# A nanobody against a LuxR-type helix-turn-helix domain

An aspartate stands out on one helix of the target, an HTH LuxR-type domain-containing protein from Enterobacteriaceae, offering a negative charge right beside a hydrophobic patch. Every structure here is computed, and every effect on binding is a prediction rather than a measurement.

Target sequence: MTKAYNLNVLRNLFPELTKMQIEVSALYSLGCTYEVIADIHHISPNTVRSHLRESTKALNVDGHESLRAVFLLRTHIHILEKVTK

Starting nanobody: QVQLVESGGGLVQAGGSLRLSCAASGSLSNINLMGWYRQAPGKQRELVAAITPRGKAMYADSVKGRFTISRDNAKNTVYLQMNSLKPGDTAVYYCNLLLIRGDILYDYWGQGTQVTVSS

The two are predicted to dock like this:
């Protein structure tokens, strides 16, 4: 089974975040480590941490666990609204 | 469209070794991650190992030092060398590919291959 996450839909769901922040946050929410994300994007692990920190700031949440929770919650609510309408 | 074809599972005695293979058909972008998850009956699916195109790997703590992930980019194939197998490694092993192409992040899964480690 294939799941697909449309990044344009994610940009609409997360207007607070840049494209890179969305990509990094999505990979992080799927369980990738900072080092793997960094290698995928040809950036440093410190740069990945900065993207996640800026994302938590932009979303007004505390810490990367809350970022993962908000990311998953907004995507699930979007799916539920489509199904119930 | 990408399809994942797994092979190499089977029955092995504790202390033995197996090598799993997974080939991805189709074209991959530079932003991809190939790897393996496993699921034992009644348990949640868990990461085993994953590897980037440049060779950066991550491993579950339970398999570090025993399992080695590698990939052949020319064949779009990922390998999992499983040494010192324990009965607790018994599970269905799923190949996984995370791929960003254009504006879409794809999460592709194989059908799974059974690994059974007898005591």

Numbering runs sequentially along each chain, not by an antibody scheme. The aspartate is the target's Asp39, held by Thr52 and Arg54 of the binder's CDR2. CDR1 rests on the neighbouring Val36 and Ile40, while CDR3 pairs with the target's N-terminal strand. All edits are to the binder, and each variant is built on and compared with the running best, initially the starting design.

## Arg54His + Met58Ile + Ile100His

In CDR2, Arg54 makes a salt bridge with the target's Asp39 and hydrogen-bonds to His42, while Met58 covers Cys32, Thr33 and Val36. Ile100, in CDR3, touches the target's Glu23. Following these edits, predicted binding is reduced, and no reliable pose emerges. Histidine lacks arginine's reach and dependable charge, a plausible cause, though the other edits may contribute.

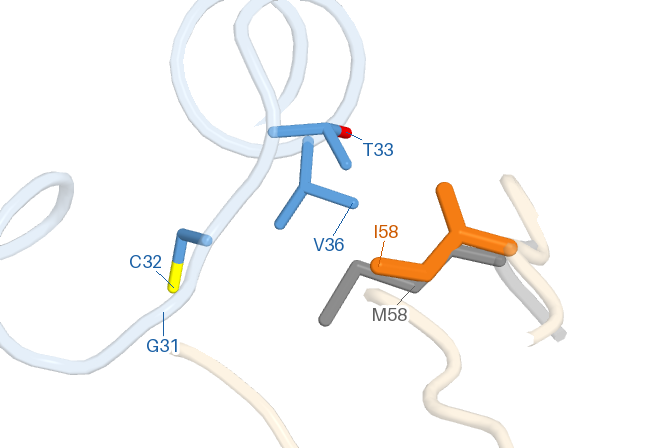
Met58Ile near the target's Gly31, Cys32, Thr33 and Val36, with the old side chain gray, the new one orange and the target blue. Here and below, any dashes link polar atoms that lie close in one sampled model; the description keeps to bonds found in a majority of the models.

## Asp103Pro + Tyr108Phe

Both positions lie in CDR3. Asp103 engages the target's Asn8, Lys19 and Leu7 backbone, and Tyr108 leans on Thr2. Under this pair, modelled binding is essentially unaffected. Pro103 keeps only the backbone bond and Phe108 still meets Thr2, so the aspartate's side-chain contacts seem dispensable here.

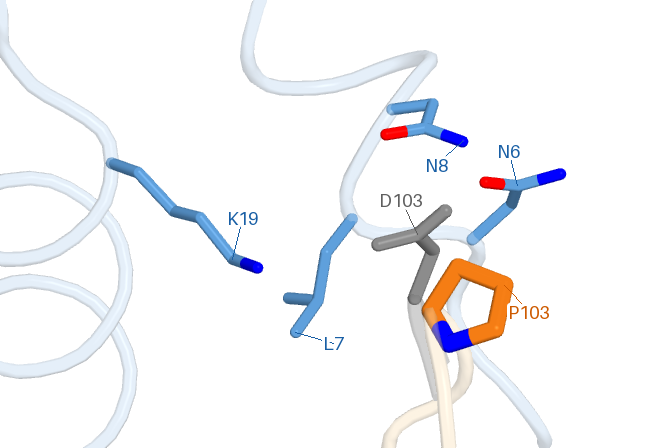
Asp103Pro beside the target's Asn6, Leu7, Asn8 and Lys19.

## Asn30Ser + Lys56Arg + Tyr108Leu

Asn30, in CDR1, has no stable contact. Lys56, in CDR2, touches the target's Asp39 and pairs with Glu35, and Tyr108 touches Thr2. The computed verdict is neutral. Ser30 grazes Ile40, Leu108 keeps Thr2, and Arg56 adds Val36 but drops the salt bridge. Keeping a long, positive side chain over these acids may be enough.

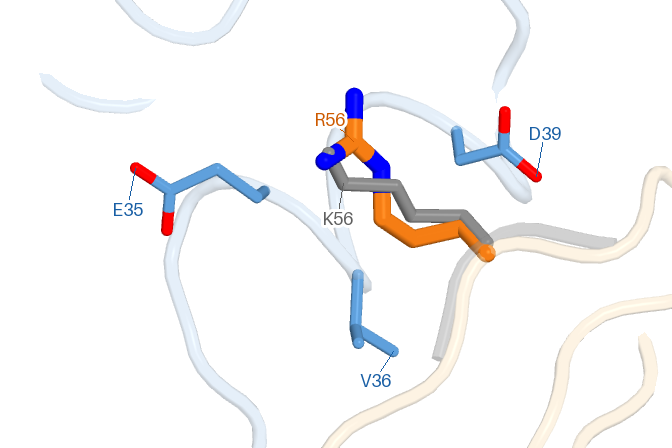
Lys56Arg beside the target's Glu35, Val36 and Asp39.

## Asn32Leu + Met58Gln + Asp107Gln

Asn32, in CDR1, only brushes the target's Ile40. Met58 lies over Cys32, Thr33 and Val36, and Asp107, in CDR3, touches Lys3 and pairs with its backbone. Following these edits, predicted binding is enhanced, and this becomes the running best.

Leu32 settles on Ile40, and Gln107 keeps the backbone pairing. Gln58 preserves methionine's packing while hydrogen-bonding to the backbone of Gly31 and Thr33. The binder's Tyr37 and Leu47 reach the target's Leu30 and Gly31, while its Ile31 leaves Ile40 and Thr52 leaves Val36. Both the leucine and the new hydrogen bonds could help, but their effects are not separated.

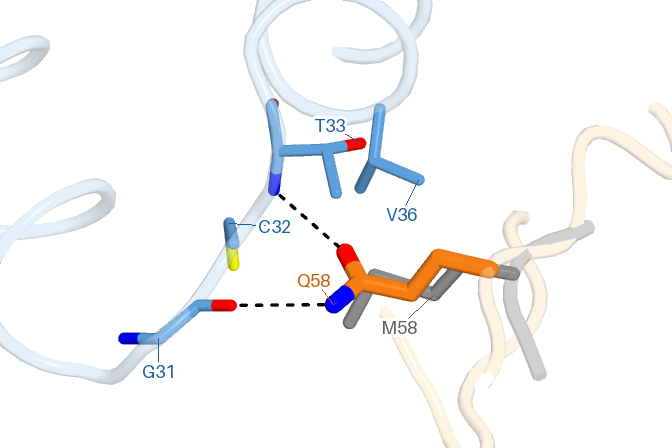
Met58Gln beside the target's Gly31, Cys32, Thr33 and Val36.

## Tyr106Lys

Tyr106, in CDR3, sits against the target's Ala4. With lysine there, modelled binding is about the same. Lys106 touches Thr2 as well as Ala4, and the binder's Tyr37 and Leu47 lose their contacts. The position apparently needs no ring.

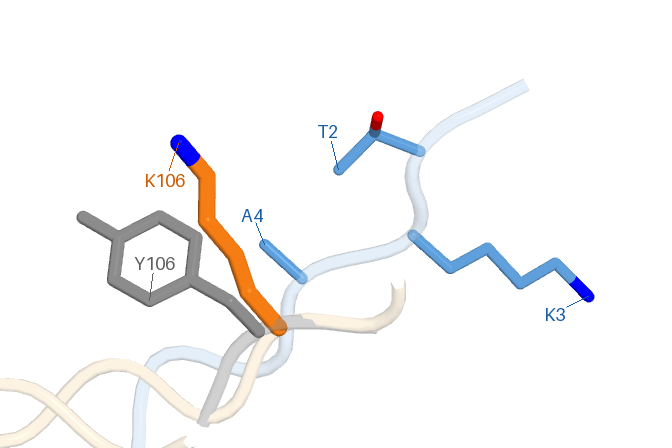
Tyr106Lys alongside the target's Thr2, Lys3 and Ala4.

## Met34Arg + Asp103Glu

Met34, in CDR1, makes no lasting contact, while Asp103 meets the target's Asn8 and Leu7 backbone. The prediction comes out neutral. Arg34 finds no partner. The longer Glu103 forms salt bridges with Arg11 and Lys19, but its hydrogen bond to Asn8 goes, as does that of the binder's Tyr37 to Leu30. Gains and losses may cancel.

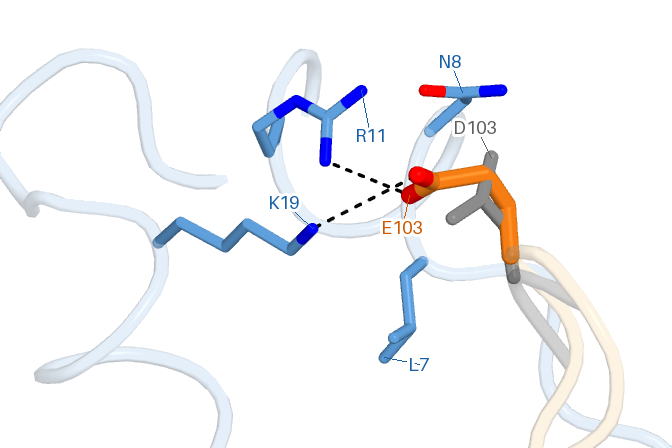
Asp103Glu with the target's Leu7, Asn8, Arg11 and Lys19.

## Leu33Asp + Lys56Phe

Leu33, in CDR1, rests on the target's Val36, and Lys56 stretches across Glu35, Val36 and Asp39. Following this pair, predicted binding is sharply reduced, with no dependable pose. Either edit could be responsible: one brings a carboxylate to a hydrophobic patch, and the other removes a positive charge from beside the target's acids.

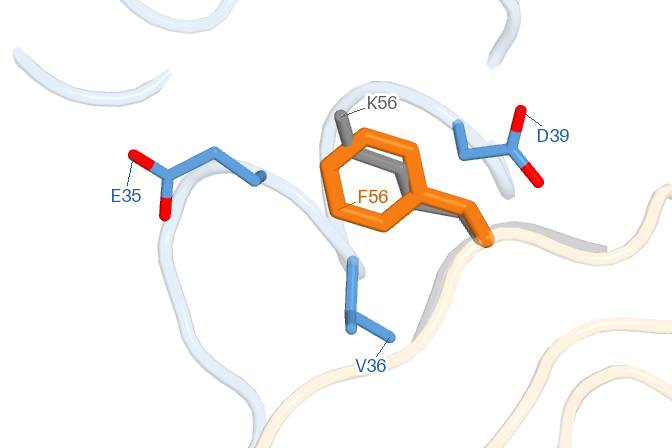
Lys56Phe with the target's Glu35, Val36 and Asp39.

## Thr52His

Thr52 tucks against the target's Asp39 and hydrogen-bonds to it. Under this single edit, modelled binding is far worse, and the nanobody cannot be placed with confidence. The imidazole is probably too bulky for a spot where a small hydroxyl fits.

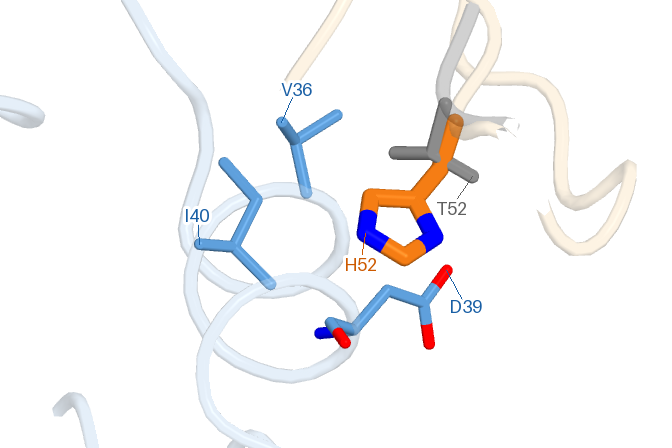
Thr52His next to the target's Val36, Asp39 and Ile40.

## Gln58Asn + Ile104Thr + Gln107Val

Gln58 bonds to the target's backbone at Gly31 and Thr33. In CDR3, Ile104 touches the target's Asn6 and Gln107 pairs with Lys3. The computed verdict is a large loss, without a trustworthy pose. Asparagine may be too short to cover the surface that glutamine does, but the CDR3 edits could equally be to blame.

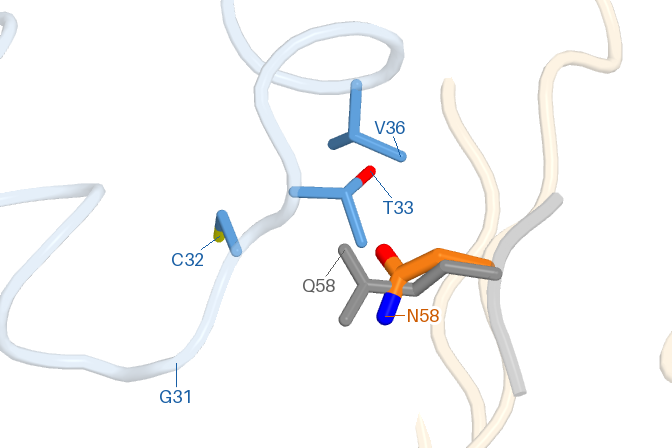
Gln58Asn near the target's Gly31, Cys32, Thr33 and Val36.

## Gly102Asp

Gly102, in CDR3, has no steady partner on the target. Following this edit, predicted binding improves, and Asp102 joins the running best. It has no steady partner either, and the binder's Leu47 and Asp103 let go of Gly31 and Asn8 respectively. The contacts do not explain the gain.

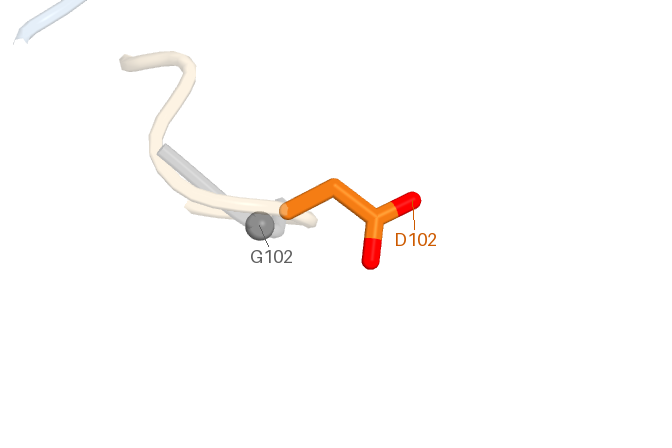
Gly102Asp, with no target residue close enough to draw.

## Gln58Met + Ile104Trp + Tyr106Leu

Gln58 holds the target's Gly31 and Thr33 backbone, Ile104 touches Asn6, and Tyr106 touches Ala4. Under these edits, modelled binding is little changed. Met58 keeps the packing without the hydrogen bonds, Trp104 spreads over Lys3, Tyr5 and Asn6, and Leu106 shifts to Lys3. The binder's Asp103 regains Asn8 and Leu105 pairs with Ala4, while Gln107 loses Lys3. Either glutamine's bonds matter little or the other changes compensate.

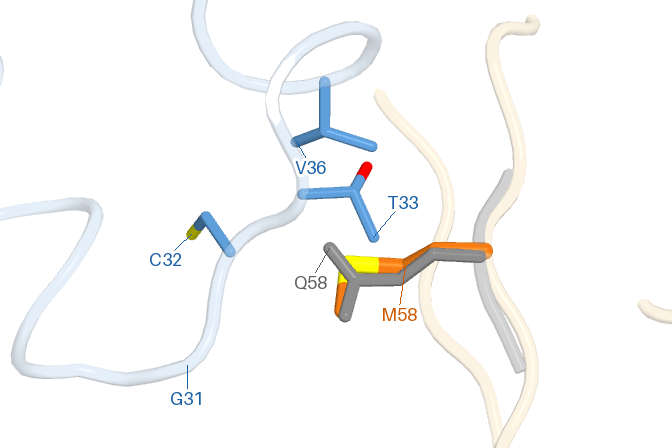
Gln58Met with the target's Gly31, Cys32, Thr33 and Val36.

## Leu105Phe

Leu105, in CDR3, lies against the target's Tyr5 and pairs with its backbone. The predicted effect is neutral. Phe105 keeps those contacts and extends to Leu7, Ala26 and Leu27. This hydrophobic pocket seems to have room for a ring, although more packing alone brings no evident benefit.

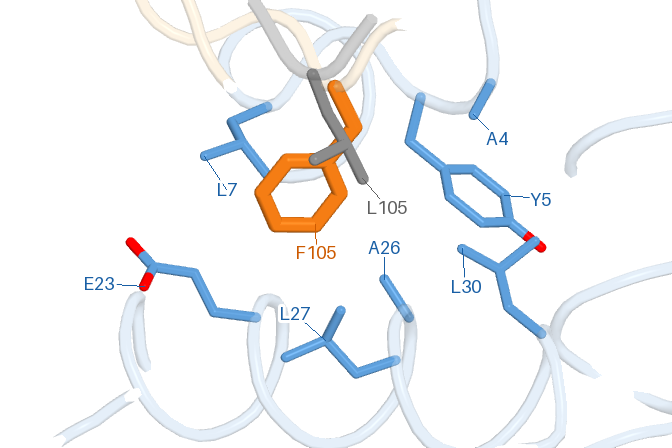
Leu105Phe among the target's Ala4, Tyr5, Leu7, Glu23, Ala26, Leu27 and Leu30.

## Ile100Met + Gln107Tyr + Tyr108Phe

Ile100 skims the target's Leu7, Gln107 pairs with Lys3, and Tyr108 brushes Met1 and Thr2. Following these edits, predicted binding is reduced. Yet Met100 packs against Leu7, Tyr107 against Lys3 and Phe108 against Thr2, and the binder's Trp109 gains a backbone bond to Met1. Nothing in these contacts accounts for the loss.

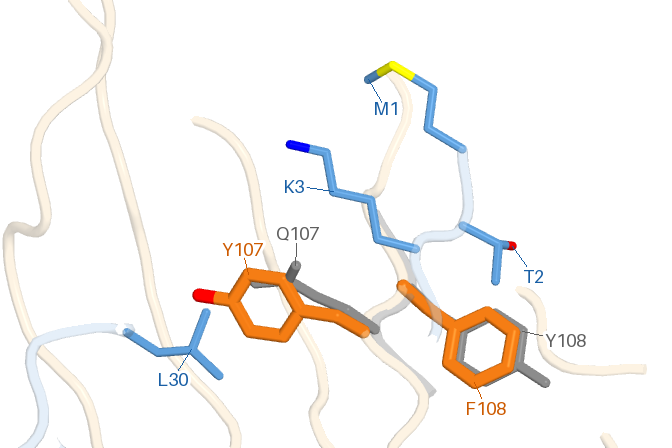
Gln107Tyr and Tyr108Phe near the target's Met1, Thr2, Lys3 and Leu30.

## Asp103Glu + Leu105Tyr

Asp103 pairs with the target's Leu7 backbone and forms a salt bridge with Lys19, while Leu105 sits on Tyr5. Under this pair, modelled binding is better, and both edits are carried forward.

Glu103 trades Lys19 for Arg11, hydrogen-bonds to Asn8 and packs against Leu7. Tyr105 fills the pocket of Tyr5, Leu7, Ala26 and Leu27 and adds a backbone bond to Ala4. Earlier variants with Glu103 or Phe105 were predicted to be neutral, so the gain may come from the combination or from tyrosine in particular.

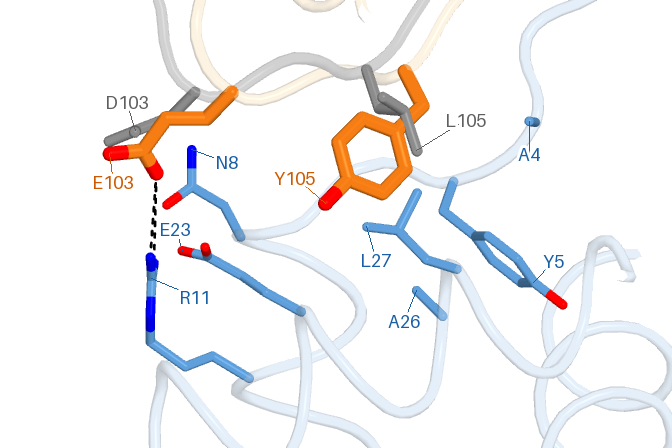
Leu105Tyr and Asp103Glu with the target's Ala4, Tyr5, Asn8, Arg11, Glu23, Ala26 and Leu27.

## Glu103Met + Ile104Trp + Gln107Val

Glu103 engages the target's Leu7, Asn8 and Arg11, and Ile104 touches Asn6. Gln107 now pairs with Thr2 and rests on Ala4. The computed verdict is a heavy loss. Met103 keeps only Leu7, Trp104 covers Tyr5 and Asn6, and Val107 loses its backbone bond, merely grazing Met1 and Thr2.

The lost salt bridge may matter, but an uncharged Pro103 was tolerated earlier, as was Trp104. Val107 now features in two large predicted losses, which makes it a suspect, although it is never tested alone.

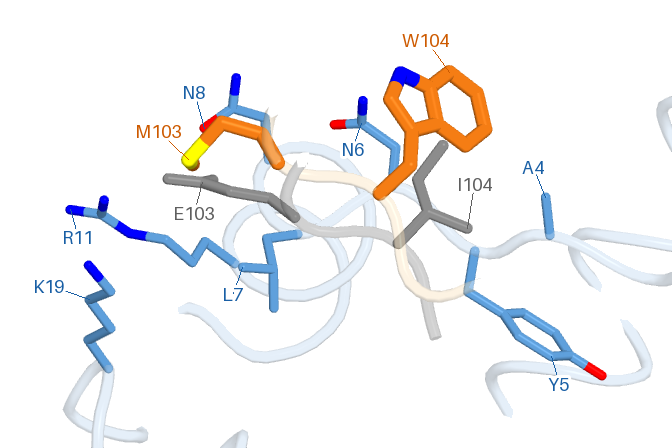
Glu103Met and Ile104Trp beside the target's Ala4, Tyr5, Asn6, Leu7, Asn8, Arg11 and Lys19.

## Leu33Val + Ile100Leu + Tyr108Gln

Leu33 rests on the target's Val36, while Ile100 and Tyr108 make only glancing contact with Leu7 and Met1 respectively. Following these edits, predicted binding is enhanced, and the variant becomes the running best.

Val33 moves onto Ile40, and Leu100 still just skims Leu7. Gln108 packs against Met1 and hydrogen-bonds to its backbone. The binder's Leu99 also reaches Met1, while Glu103 loses its packing on Leu7. A firmer hold on the target's N-terminus is a plausible reason, though no edit is isolated.

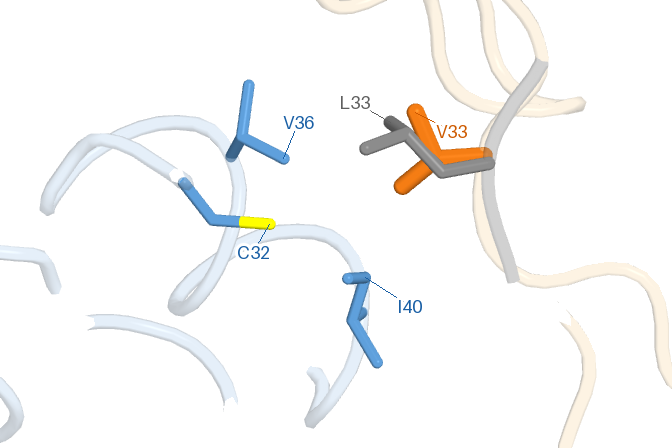
Leu33Val near the target's Cys32, Val36 and Ile40.

## What this target wants

That last variant is the best overall, with a confidently modelled interface and predicted binding far better than at the start. It carries Asn32Leu + Leu33Val + Met58Gln + Ile100Leu + Gly102Asp + Asp103Glu + Leu105Tyr + Asp107Gln + Tyr108Gln.

Final nanobody: QVQLVESGGGLVQAGGSLRLSCAASGSLSNILVMGWYRQAPGKQRELVAAITPRGKAQYADSVKGRFTISRDNAKNTVYLQMNSLKPGDTAVYYCNLLLLRDEIYYQQWGQGTQVTVSS

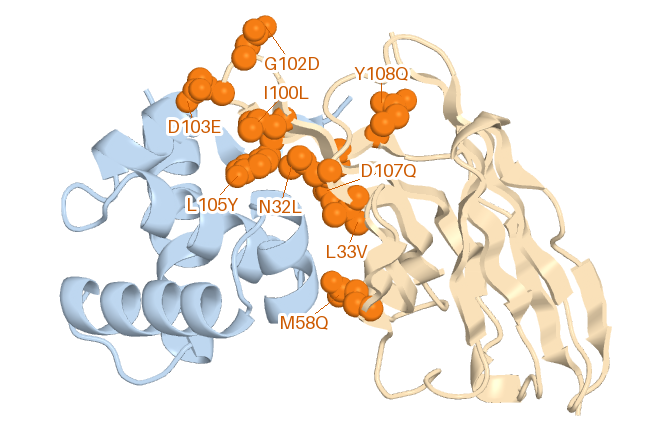
The final complex, with the target pale blue, the binder pale orange and the side chains that differ from the start as orange spheres.

Around the target's Asp39 and Glu35, the predictions favor a small hydrogen-bonding threonine at binder position 52 and long, positive side chains at 54 and 56. They favor aliphatic residues at 32 and 33 against the target's Ile40, and glutamine or methionine at 58 over Cys32, Thr33 and Val36.

Along the target's N-terminal strand, they favor a CDR3 that keeps its backbone pairing. The binder's Glu103 faces Arg11, Tyr105 fills the hydrophobic pocket, and Gln107 and Gln108 hold Thr2 and Met1. Position 106 is tolerant, and Asp102 helps for reasons the contacts do not reveal.

The clearest thing to avoid is histidine at binder position 52. Asp33, His54, Phe56, Ile58, Asn58 and Val107 also warrant caution, though each appears only in combinations with weaker predicted binding and none is tested alone.